Fitting an antibody to a DUF5659 domain

How can an antibody fit a surface where acidic, basic and nonpolar side chains lie side by side? A charge that attracts one target residue may repel its neighbor, and polar groups that lose contact with water need new partners. That is the problem posed by this site on a DUF5659 domain-containing protein from Methylotenera sp. All structures and binding outcomes here are computed, and none has been measured.

The target sequence, possibly one domain of the protein: MIQEYRTTDIVLAAYLRLNECAMLDIEKVGARGTFVFGNVNDDLVTAYDLGRASVEPVAFNNMIRQLTTSVRRIEQQ

The starting antibody variable domains: VH: EVQLVESGGGLVQPKGSLKLSCAASGFTFKSSYMNWVRQAPGKGLEWVARIETEKYSGVTYYADSVKDRFTISRDDSQSMLYLQMNNLKTEDTAMYYCVRGRMEYWGQGTSVTVSS VL: DIQMTQSPASLSASVGETVTITCRASGNIDDILAWFQQKQGKSPQLLVYNAGILADGVPSRFSGSGSGTQYSLKINSLQPEDFGSYYCQHSQGGSYTFGGGTKLEIK

This is the structural model for those sequences.
């Protein structure tokens, strides 16, 4: 059974993708894109919320660019 | 055990109407978004409609092929999903499946035949 | 909108063979791709989600792969119970799109 986690925070979404969480959709809620993840490890979200998350900077920048492109496509629909 | 049981299929004439039902059990229905997916005889799968939970204001999504003719709805107190089908066409002839979430659970389907 | 092209439309293979089914998207789909198996006369069943994650209870002879615009389902060492149709599926914006399907006949 897939447990789902939704966020509009692109920084968190990029972090989750880099930590191998499955992104299941980018849904449109009103005019805003919402990232949907499955199999999110709660420790990752806790670390992010406490300011303790870390990423490799080039991979993170590339992920932000990819997600931004995808969100813009969804939000233009 | 998750169970999805569709009903309400049958034979109907073109331009007619039909309402499908899906009885859900074995999970917290009000916390799950739901879908209808159909399959014409000998053809592939086609997504029809999706309805969100009350948490997301019951937002609905429709395939272009059924937009403005079909209405998806839910009754969380009875754990029921519905599909109201109006102005039916022969192209709507299919097995209709009730499907939970990211399509990890499917019902057995109910058959709809639209024929003169 | 993103279009999914699935190939081949049909395929015959012998028990013990390995087959690959392909799904191609008209643009990047961020690994948002699932595979479904439908045995004759039965409801579809989820095999793979997020391009490569096996659903619970799916035999390890199934594997999904790919990224960007091209994705594949591989079935190693075909068994008689693998006969049926296979569909890829993408979702975006809350809507879903299935590929056209691949009918696998074991011969």
């Amino acid at each position: 059974m897939i447990q789902e986690y939704r966020t509009t925070d692109i920084v968190l979404a990029a972090y989750l993708r880099l930590n191998e969480c499955a992104m299941l959709d980018i849904e449109k809620v009103g005019a805003r894109g919402t990232f949907v993840f499955g199999n999110v490890n709660d420790d990752l979200v806790t670390a992010y919320d406490l300011g303790r998350a870390s990423v490799e900077p080039v991979a993170f920048n590339n992920m932000i660019r990819q997600l931004t492109t995808s969100v813009r496509r969804i939000e233009q629909q | 055990e998750v169970q999805l049981v569709e009903s309400g299929g049958g034979l109907v004439q073109p331009k007619g109407s039909l309402k499908l039902s899906c009885a859900a059990s074995g999970f917290t229905f009000k916390s799950s978004y739901m879908n209808w997916v159909r399959q014409a005889p000998g053809k592939g799968l086609e997504w029809v409609a999706r309805i969100e939970t009350e948490k997301y204001s019951g937002v609905t999504y429709y395939a272009d092929s059924v937009k403005d003719r079909f209405t998806i709805s839910r009754d969380d107190s009875q754990s029921m999903l519905y599909l109201q089908m109006n102005n039916l066409k022969t192209e709507d002839t299919a097995m209709y499946y009730c499907v939970r979430g990211r399509m990890e659970y499917w019902g057995q389907g109910t058959s709809v035949t639209v024929s003169s | 909108d993103i279009q999914m092209t699935q190939s081949p439309a049909s395929l015959s293979a012998s028990v013990g063979e390995t087959v690959t089914i392909t799904c191609r998207a008209s643009g990047n789909i961020d690994d948002i791709l699932a595979w479904f198996q439908q045995k004759q006369g039965k409801s579809p069943q989820l095999l793979v989600y997020n391009a490569g994650i096996l659903a619970d209870g799916v035999p390890s002879r199934f594997s999904g792969s790919g990224s960007g615009t091209q994705y594949s389902l591989k079935i190693n060492s075909l068994q008689p119970e693998d006969f049926g149709s296979y569909y890829c599926q993408h979702s975006q914006g809350g809507s879903y799109t299935f590929g056209g399907g691949t009918k696998l006949e074991i011969k």

Numbering runs sequentially along each chain and follows no antibody scheme. Heavy-chain and light-chain residues belong to the binder, whose recognition loops are called CDRs. Each candidate is made from the running best, initially the starting design, and compared with it.

What happens with heavy-chain Thr53 to Ser plus light-chain Asp31 to Gly, Ala55 to Met and Gly93 to Ser?

Prediction: The candidate underperforms in silico and is set aside. Light-chain Met55 reaches target Ile2, and Ser93 in CDR-L3 adds a hydrogen bond to the backbone of target Lys28. However, light-chain positions 30 and 31 lose their salt bridges to target Arg17. Heavy-chain position 53 has no consistent contact either way. No single substitution can be blamed.

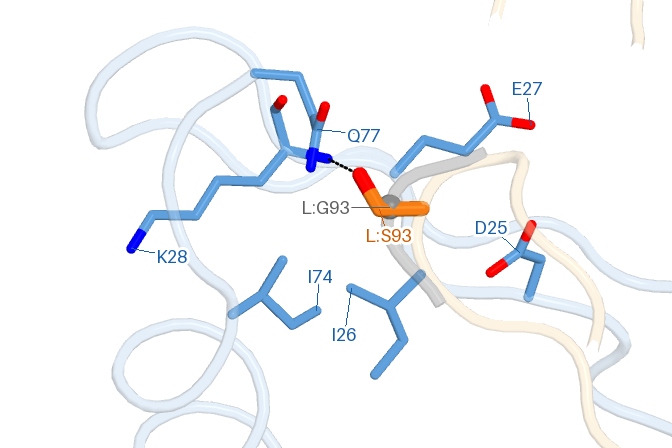
Light-chain Gly93 to Ser, with the old residue gray, the new one orange and target residues, including Asp25, Ile26 and Lys28, blue. Each close-up shows one of several predicted models, with close polar atoms joined by dashes; the description keeps to bonds found in a majority of the models.

What does light-chain Tyr49 to Asp do?

Prediction: The predicted effect is strongly negative, so Tyr49 stays. This framework ring rests against target Ile2 and Leu24, whereas aspartate finds no lasting partner. Heavy-chain Arg102 also loses its salt bridges to target Asp25 and Glu27. A short, charged side chain is probably a poor cover for this nonpolar patch.

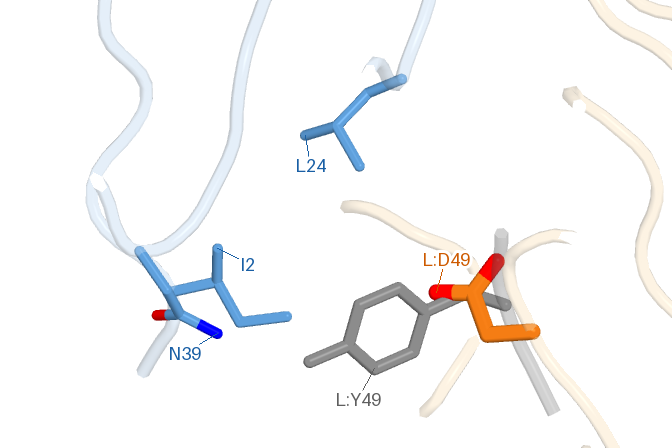
Light-chain Tyr49 to Asp, with target Ile2, Leu24 and Asn39.

How does heavy-chain Tyr56 to Gly fare alongside light-chain Gly93 to Ile?

Prediction: The pair is expected to reduce affinity and is not kept. Light-chain Ile93 preserves the backbone hydrogen bond with target Ile26 and meets Ile74 and Gln77. Removing the CDR-H2 tyrosine ends its packing and hydrogen bonding with target Arg6, which also loses its salt bridge to heavy-chain Glu52. Either substitution could be responsible.

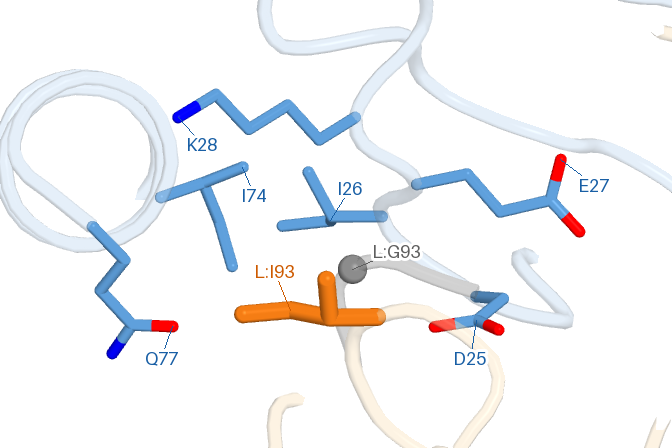
Light-chain Gly93 to Ile, with target Ile26, Ile74 and Gln77.

What follows from heavy-chain Tyr33 to Lys?

Prediction: This candidate outperforms the starting design in silico and becomes the running best. The CDR-H1 tyrosine hydrogen-bonds to target Glu4, while lysine forms salt bridges with Glu4 and Glu27. Pairing with these acids plausibly outweighs the cost of approaching the target's positive Arg6.

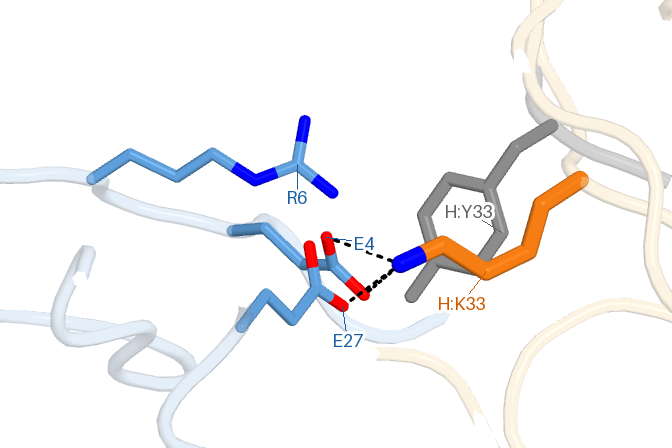
Heavy-chain Tyr33 to Lys, with target Glu4, Arg6 and Glu27.

What about light-chain Ser91 to Asp?

Prediction: The result is expected to be a much weaker binder, and it is dropped. This CDR-L3 serine hydrogen-bonds to target Asp25. Aspartate replaces that bond with a close approach between negative charges, so repulsion is the likely cause.

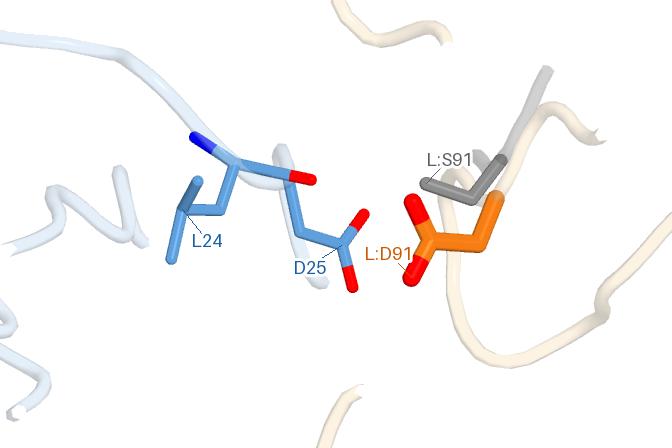
Light-chain Ser91 to Asp, with target Leu24 and Asp25.

What comes of heavy-chain Tyr56 to Ser with light-chain Asp31 to Glu, Gly93 to Ile and Gly94 to Asn?

Prediction: The combination is predicted to impair binding, leaving the running best unchanged. Light-chain Glu31 keeps the salt bridge to target Arg17, and light-chain Asn94 only grazes target Gln77. Light-chain Ile93 lies against target Glu27, Lys28 and Ile74 but loses the backbone bond with Ile26, while heavy-chain Ser56 gives up contact with target Arg6. These losses may outweigh the new packing.

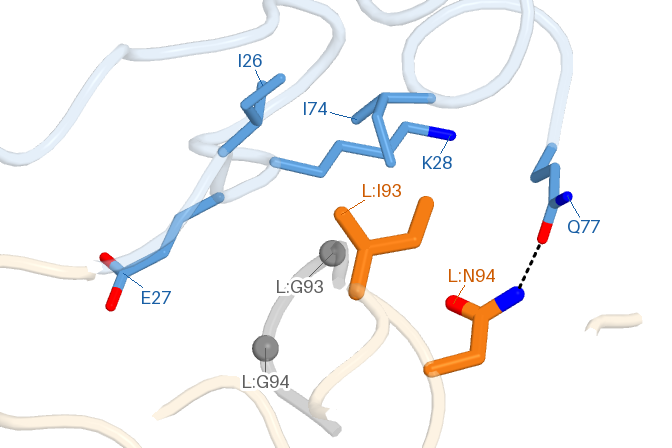
Light-chain Gly93 to Ile and Gly94 to Asn, with target Ile26, Glu27, Lys28, Ile74 and Gln77.

How does light-chain Gly93 to Asn compare?

Prediction: Affinity is expected to stay about the same, and the candidate is not adopted. Asparagine keeps the backbone pairing with target Ile26, adds hydrogen bonds to Asp25 and the Lys28 backbone, and touches Ile74. Losses elsewhere, including the salt bridge from heavy-chain Lys33 to target Glu27, may cancel these gains.

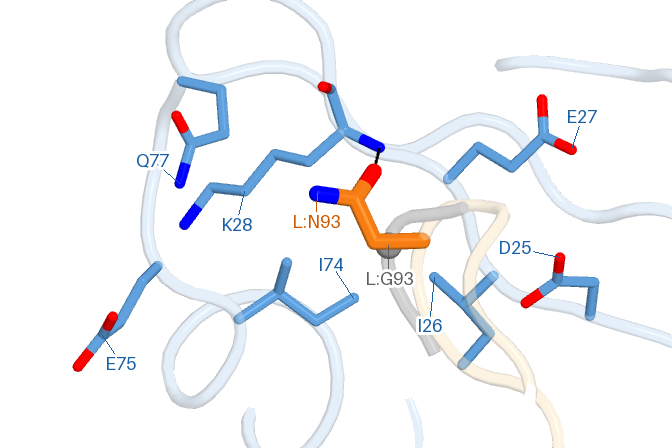
Light-chain Gly93 to Asn, with target Asp25, Ile26, Lys28 and Ile74.

What if heavy-chain Arg102 to Phe and Glu104 to Asp accompany light-chain Ser91 to Thr and Gly93 to Asn?

Prediction: The predicted effect is positive, and all four enter the running best. In CDR-H3, Arg102 forms salt bridges with target Glu4, Asp25 and Glu27 but sits near Arg6. Phenylalanine instead nestles against target Ile2, Glu4, Leu24 and Val36. Heavy-chain Asp104 hydrogen-bonds to the target Ile2 backbone, where glutamate only brushes Met1. Light-chain Thr91 trades a hydrogen bond to target Asp25 for packing, and light-chain Asn93 repeats its earlier contacts. Burying nonpolar surface under the ring is a plausible benefit, but the credit belongs to the group.

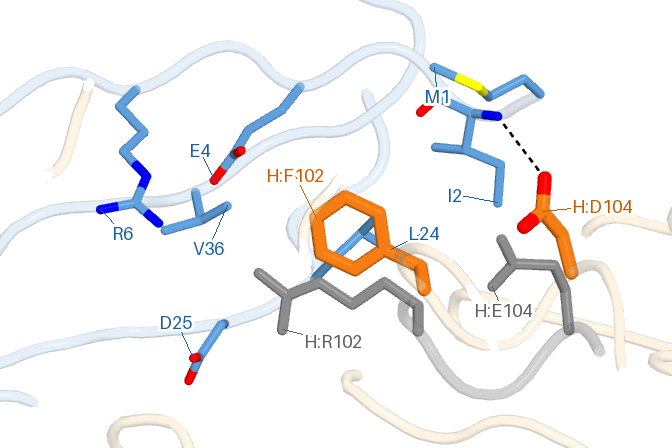
Heavy-chain Arg102 to Phe and Glu104 to Asp, with target Met1, Ile2, Glu4, Leu24 and Val36.

What is the effect of light-chain Asp30 to Leu?

Prediction: The predicted effect is neutral, so Asp30 remains. This CDR-L1 aspartate forms a salt bridge with target Arg17 and a hydrogen bond with Ser70. Leucine bonds to target Arg17 through its backbone, keeps contact with Met23 and reaches Gln66. Light-chain Asp31 also loses its salt bridge, suggesting that charge pairing with target Arg17 is replaceable.

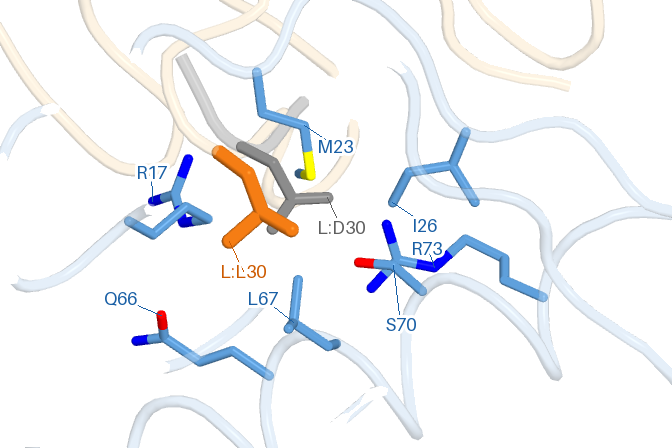
Light-chain Asp30 to Leu, with target Arg17, Met23, Gln66 and Ser70.

How do heavy-chain Phe27 to Ser, Ser32 to Val and Arg50 to Leu combine with light-chain Ile32 to Met?

Prediction: They are expected to reduce affinity and are discarded. Heavy-chain position 50 loses its salt bridge to target Glu27, and heavy-chain positions 27 and 32 lose faint contact with target Met1. Light-chain Met32 keeps the contacts with target Met23, Leu24 and Asp25 and adds Ile26. The lost salt bridge or an altered loop shape might matter, but the contacts do not settle it.

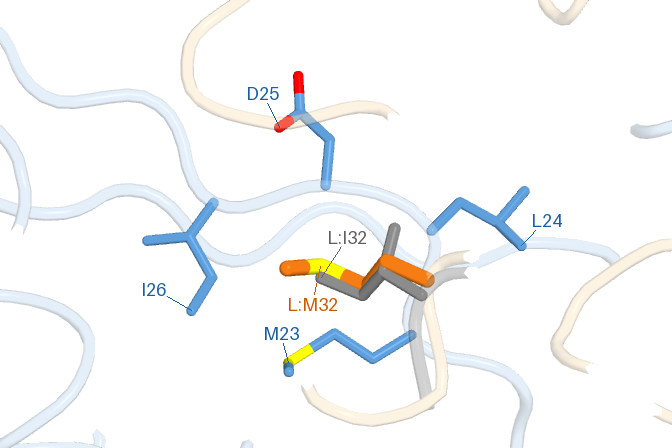
Light-chain Ile32 to Met, with target Met23, Leu24, Asp25 and Ile26.

What results from heavy-chain Tyr56 to Lys and Arg100 to His with light-chain Asn28 to Ser and Asp31 to Gln?

Prediction: The candidate roughly matches the running best in silico and does not replace it. Heavy-chain Lys56 still lies along target Arg6, despite their like charges, and gains a salt bridge to Glu4. Heavy-chain His100 keeps contact with target Met1. The light-chain substitutions give up a hydrogen bond to target Arg73 and a salt bridge to Arg17. Gains and losses appear to balance.

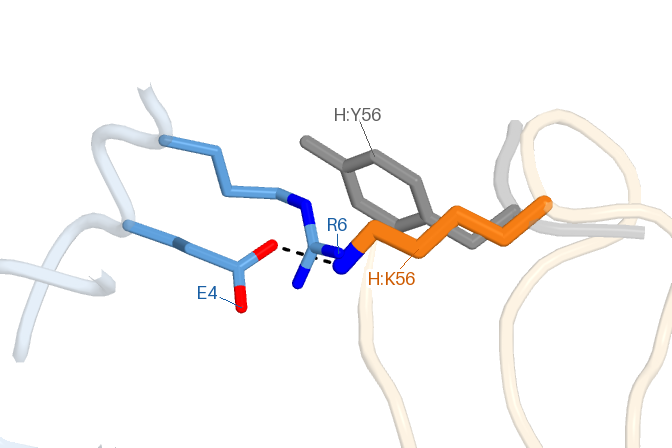
Heavy-chain Tyr56 to Lys, with target Glu4 and Arg6.

What does light-chain Asn28 to Trp do?

Prediction: Binding is predicted to be essentially unchanged, and Asn28 stays. Its backbone hydrogen bond to target Arg73 gives way to tryptophan packing against target Gln66. This CDR-L1 position seems to tolerate quite different side chains.

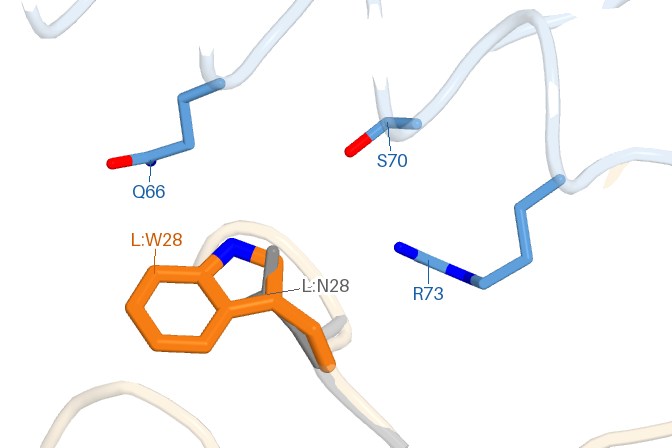
Light-chain Asn28 to Trp, with target Gln66, Ser70 and Arg73.

What happens with heavy-chain Lys33 to Tyr, Tyr56 to Asn and Asp104 to Glu plus light-chain Asn93 to Gly?

Prediction: This candidate underperforms by a wide margin in silico and is dropped. In the heavy chain, Tyr33 offers target Glu4 a hydrogen bond in place of a salt bridge, Asn56 scarcely reaches target Arg6, and Glu104 loses the bond to the target Ile2 backbone. Light-chain Gly93 gives up target Lys28 and Ile74. Heavy-chain Phe102 is still present, so its ring apparently cannot make up for these combined changes.

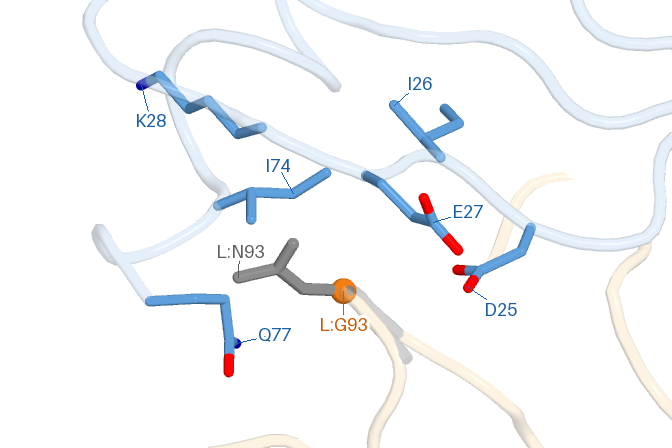
Light-chain Asn93 to Gly, with target Asp25, Ile26, Lys28 and Ile74.

How do light-chain Asn28 to Tyr, Tyr49 to Ser, Asn50 to Tyr and Gln92 to Asn fare together?

Prediction: A weaker binder is expected, and the running best stands. In CDR-L2, Tyr50 hydrogen-bonds to target Arg17 and spreads over Cys21, Ala22 and Met23. Yet light-chain Ser49 loses the packing against target Ile2 and Ala22, while light-chain Tyr28 and Asn92 only skim target Arg73 and Ile74, respectively. The outcome agrees with the earlier removal of light-chain Tyr49, though it does not isolate that position.

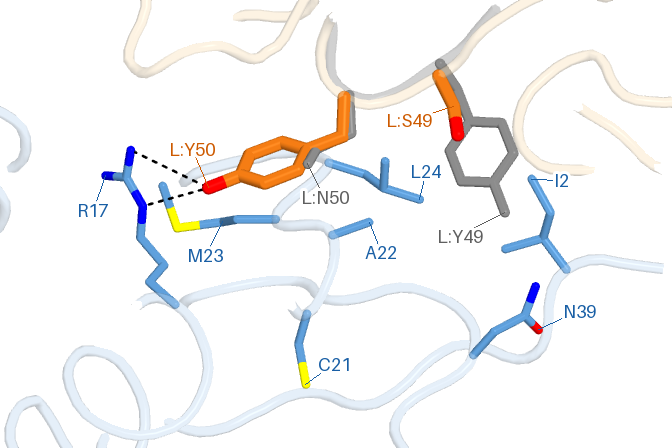
Light-chain Asn50 to Tyr and Tyr49 to Ser, with target Ile2, Arg17, Cys21, Ala22 and Met23.

What about heavy-chain Lys33 to Ala with Glu52 to Gln?

Prediction: The pair is expected to enhance affinity and joins the running best. Heavy-chain Glu52, in CDR-H2, forms a salt bridge with target Arg6 but lies near the acidic Glu4 and Glu27. Neutral glutamine hydrogen-bonds to target Glu4, which heavy-chain Ala33 hardly contacts once the lysine's salt bridge is gone. Heavy-chain Arg50 loses its bridge to target Glu27, while heavy-chain Tyr61 gains a hydrogen bond there and heavy-chain Tyr56 meets target Glu4. Relief of like-charge crowding may outweigh the lost salt bridges, though neither substitution is tested alone.

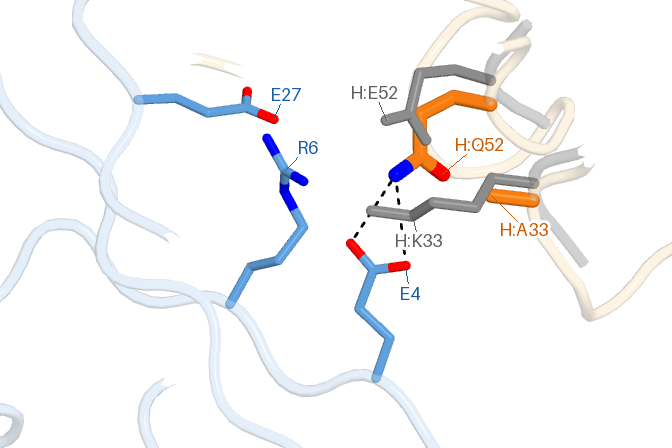
Heavy-chain Glu52 to Gln and Lys33 to Ala, with target Glu4, Arg6 and Glu27.

Which design is best overall?

It carries heavy-chain Tyr33 to Ala, Glu52 to Gln, Arg102 to Phe and Glu104 to Asp, with light-chain Ser91 to Thr and Gly93 to Asn. It far outperforms the starting design in silico, and its interface is modelled with confidence.

Its sequence: VH: EVQLVESGGGLVQPKGSLKLSCAASGFTFKSSAMNWVRQAPGKGLEWVARIQTEKYSGVTYYADSVKDRFTISRDDSQSMLYLQMNNLKTEDTAMYYCVRGFMDYWGQGTSVTVSS VL: DIQMTQSPASLSASVGETVTITCRASGNIDDILAWFQQKQGKSPQLLVYNAGILADGVPSRFSGSGSGTQYSLKINSLQPEDFGSYYCQHTQNGSYTFGGGTKLEIK

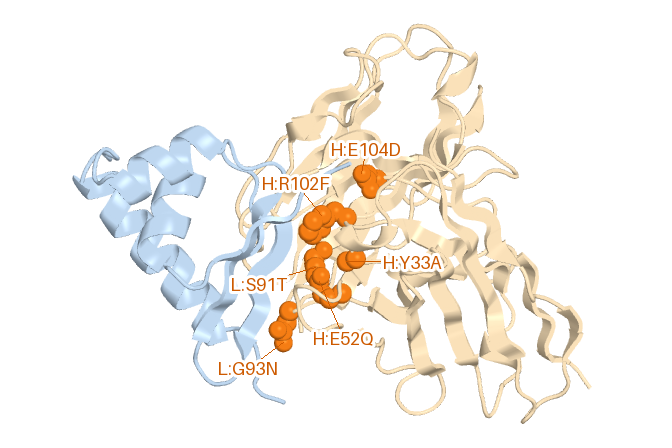
The whole final complex, with the target pale blue, the binder pale orange and side chains that differ from the start as orange spheres.

What does this target want from a binder?

The predictions favor aromatic cover for the target's nonpolar patch around Ile2, Ala22, Leu24 and Val36, supplied by light-chain Tyr49 and heavy-chain Phe102. The evidence is most direct for the tyrosine. The phenylalanine is favored as part of a set with heavy-chain Asp104, which bonds to the target backbone, and light-chain Thr91 and Asn93. Along the target strand from Asp25 to Lys28, the favored arrangement is a small, uncharged residue at light-chain position 91 and backbone hydrogen bonding at light-chain position 93.

Facing the mixed charges of target Glu4, Arg6 and Glu27, lysine outperforms tyrosine at heavy-chain position 33 in silico, but the uncharged pair of heavy-chain Ala33 and Gln52 does better still. Heavy-chain position 56 seems to need enough length to lie along target Arg6, although its shorter replacements all come with other substitutions. Light-chain positions 28 and 30 appear more forgiving.

The predictions argue most strongly against aspartate at light-chain position 49, facing nonpolar residues, or at light-chain position 91, beside target Asp25. They also suggest judging each salt bridge by the other charges around it, since a neutral hydrogen bond or a well-placed ring may serve this site better.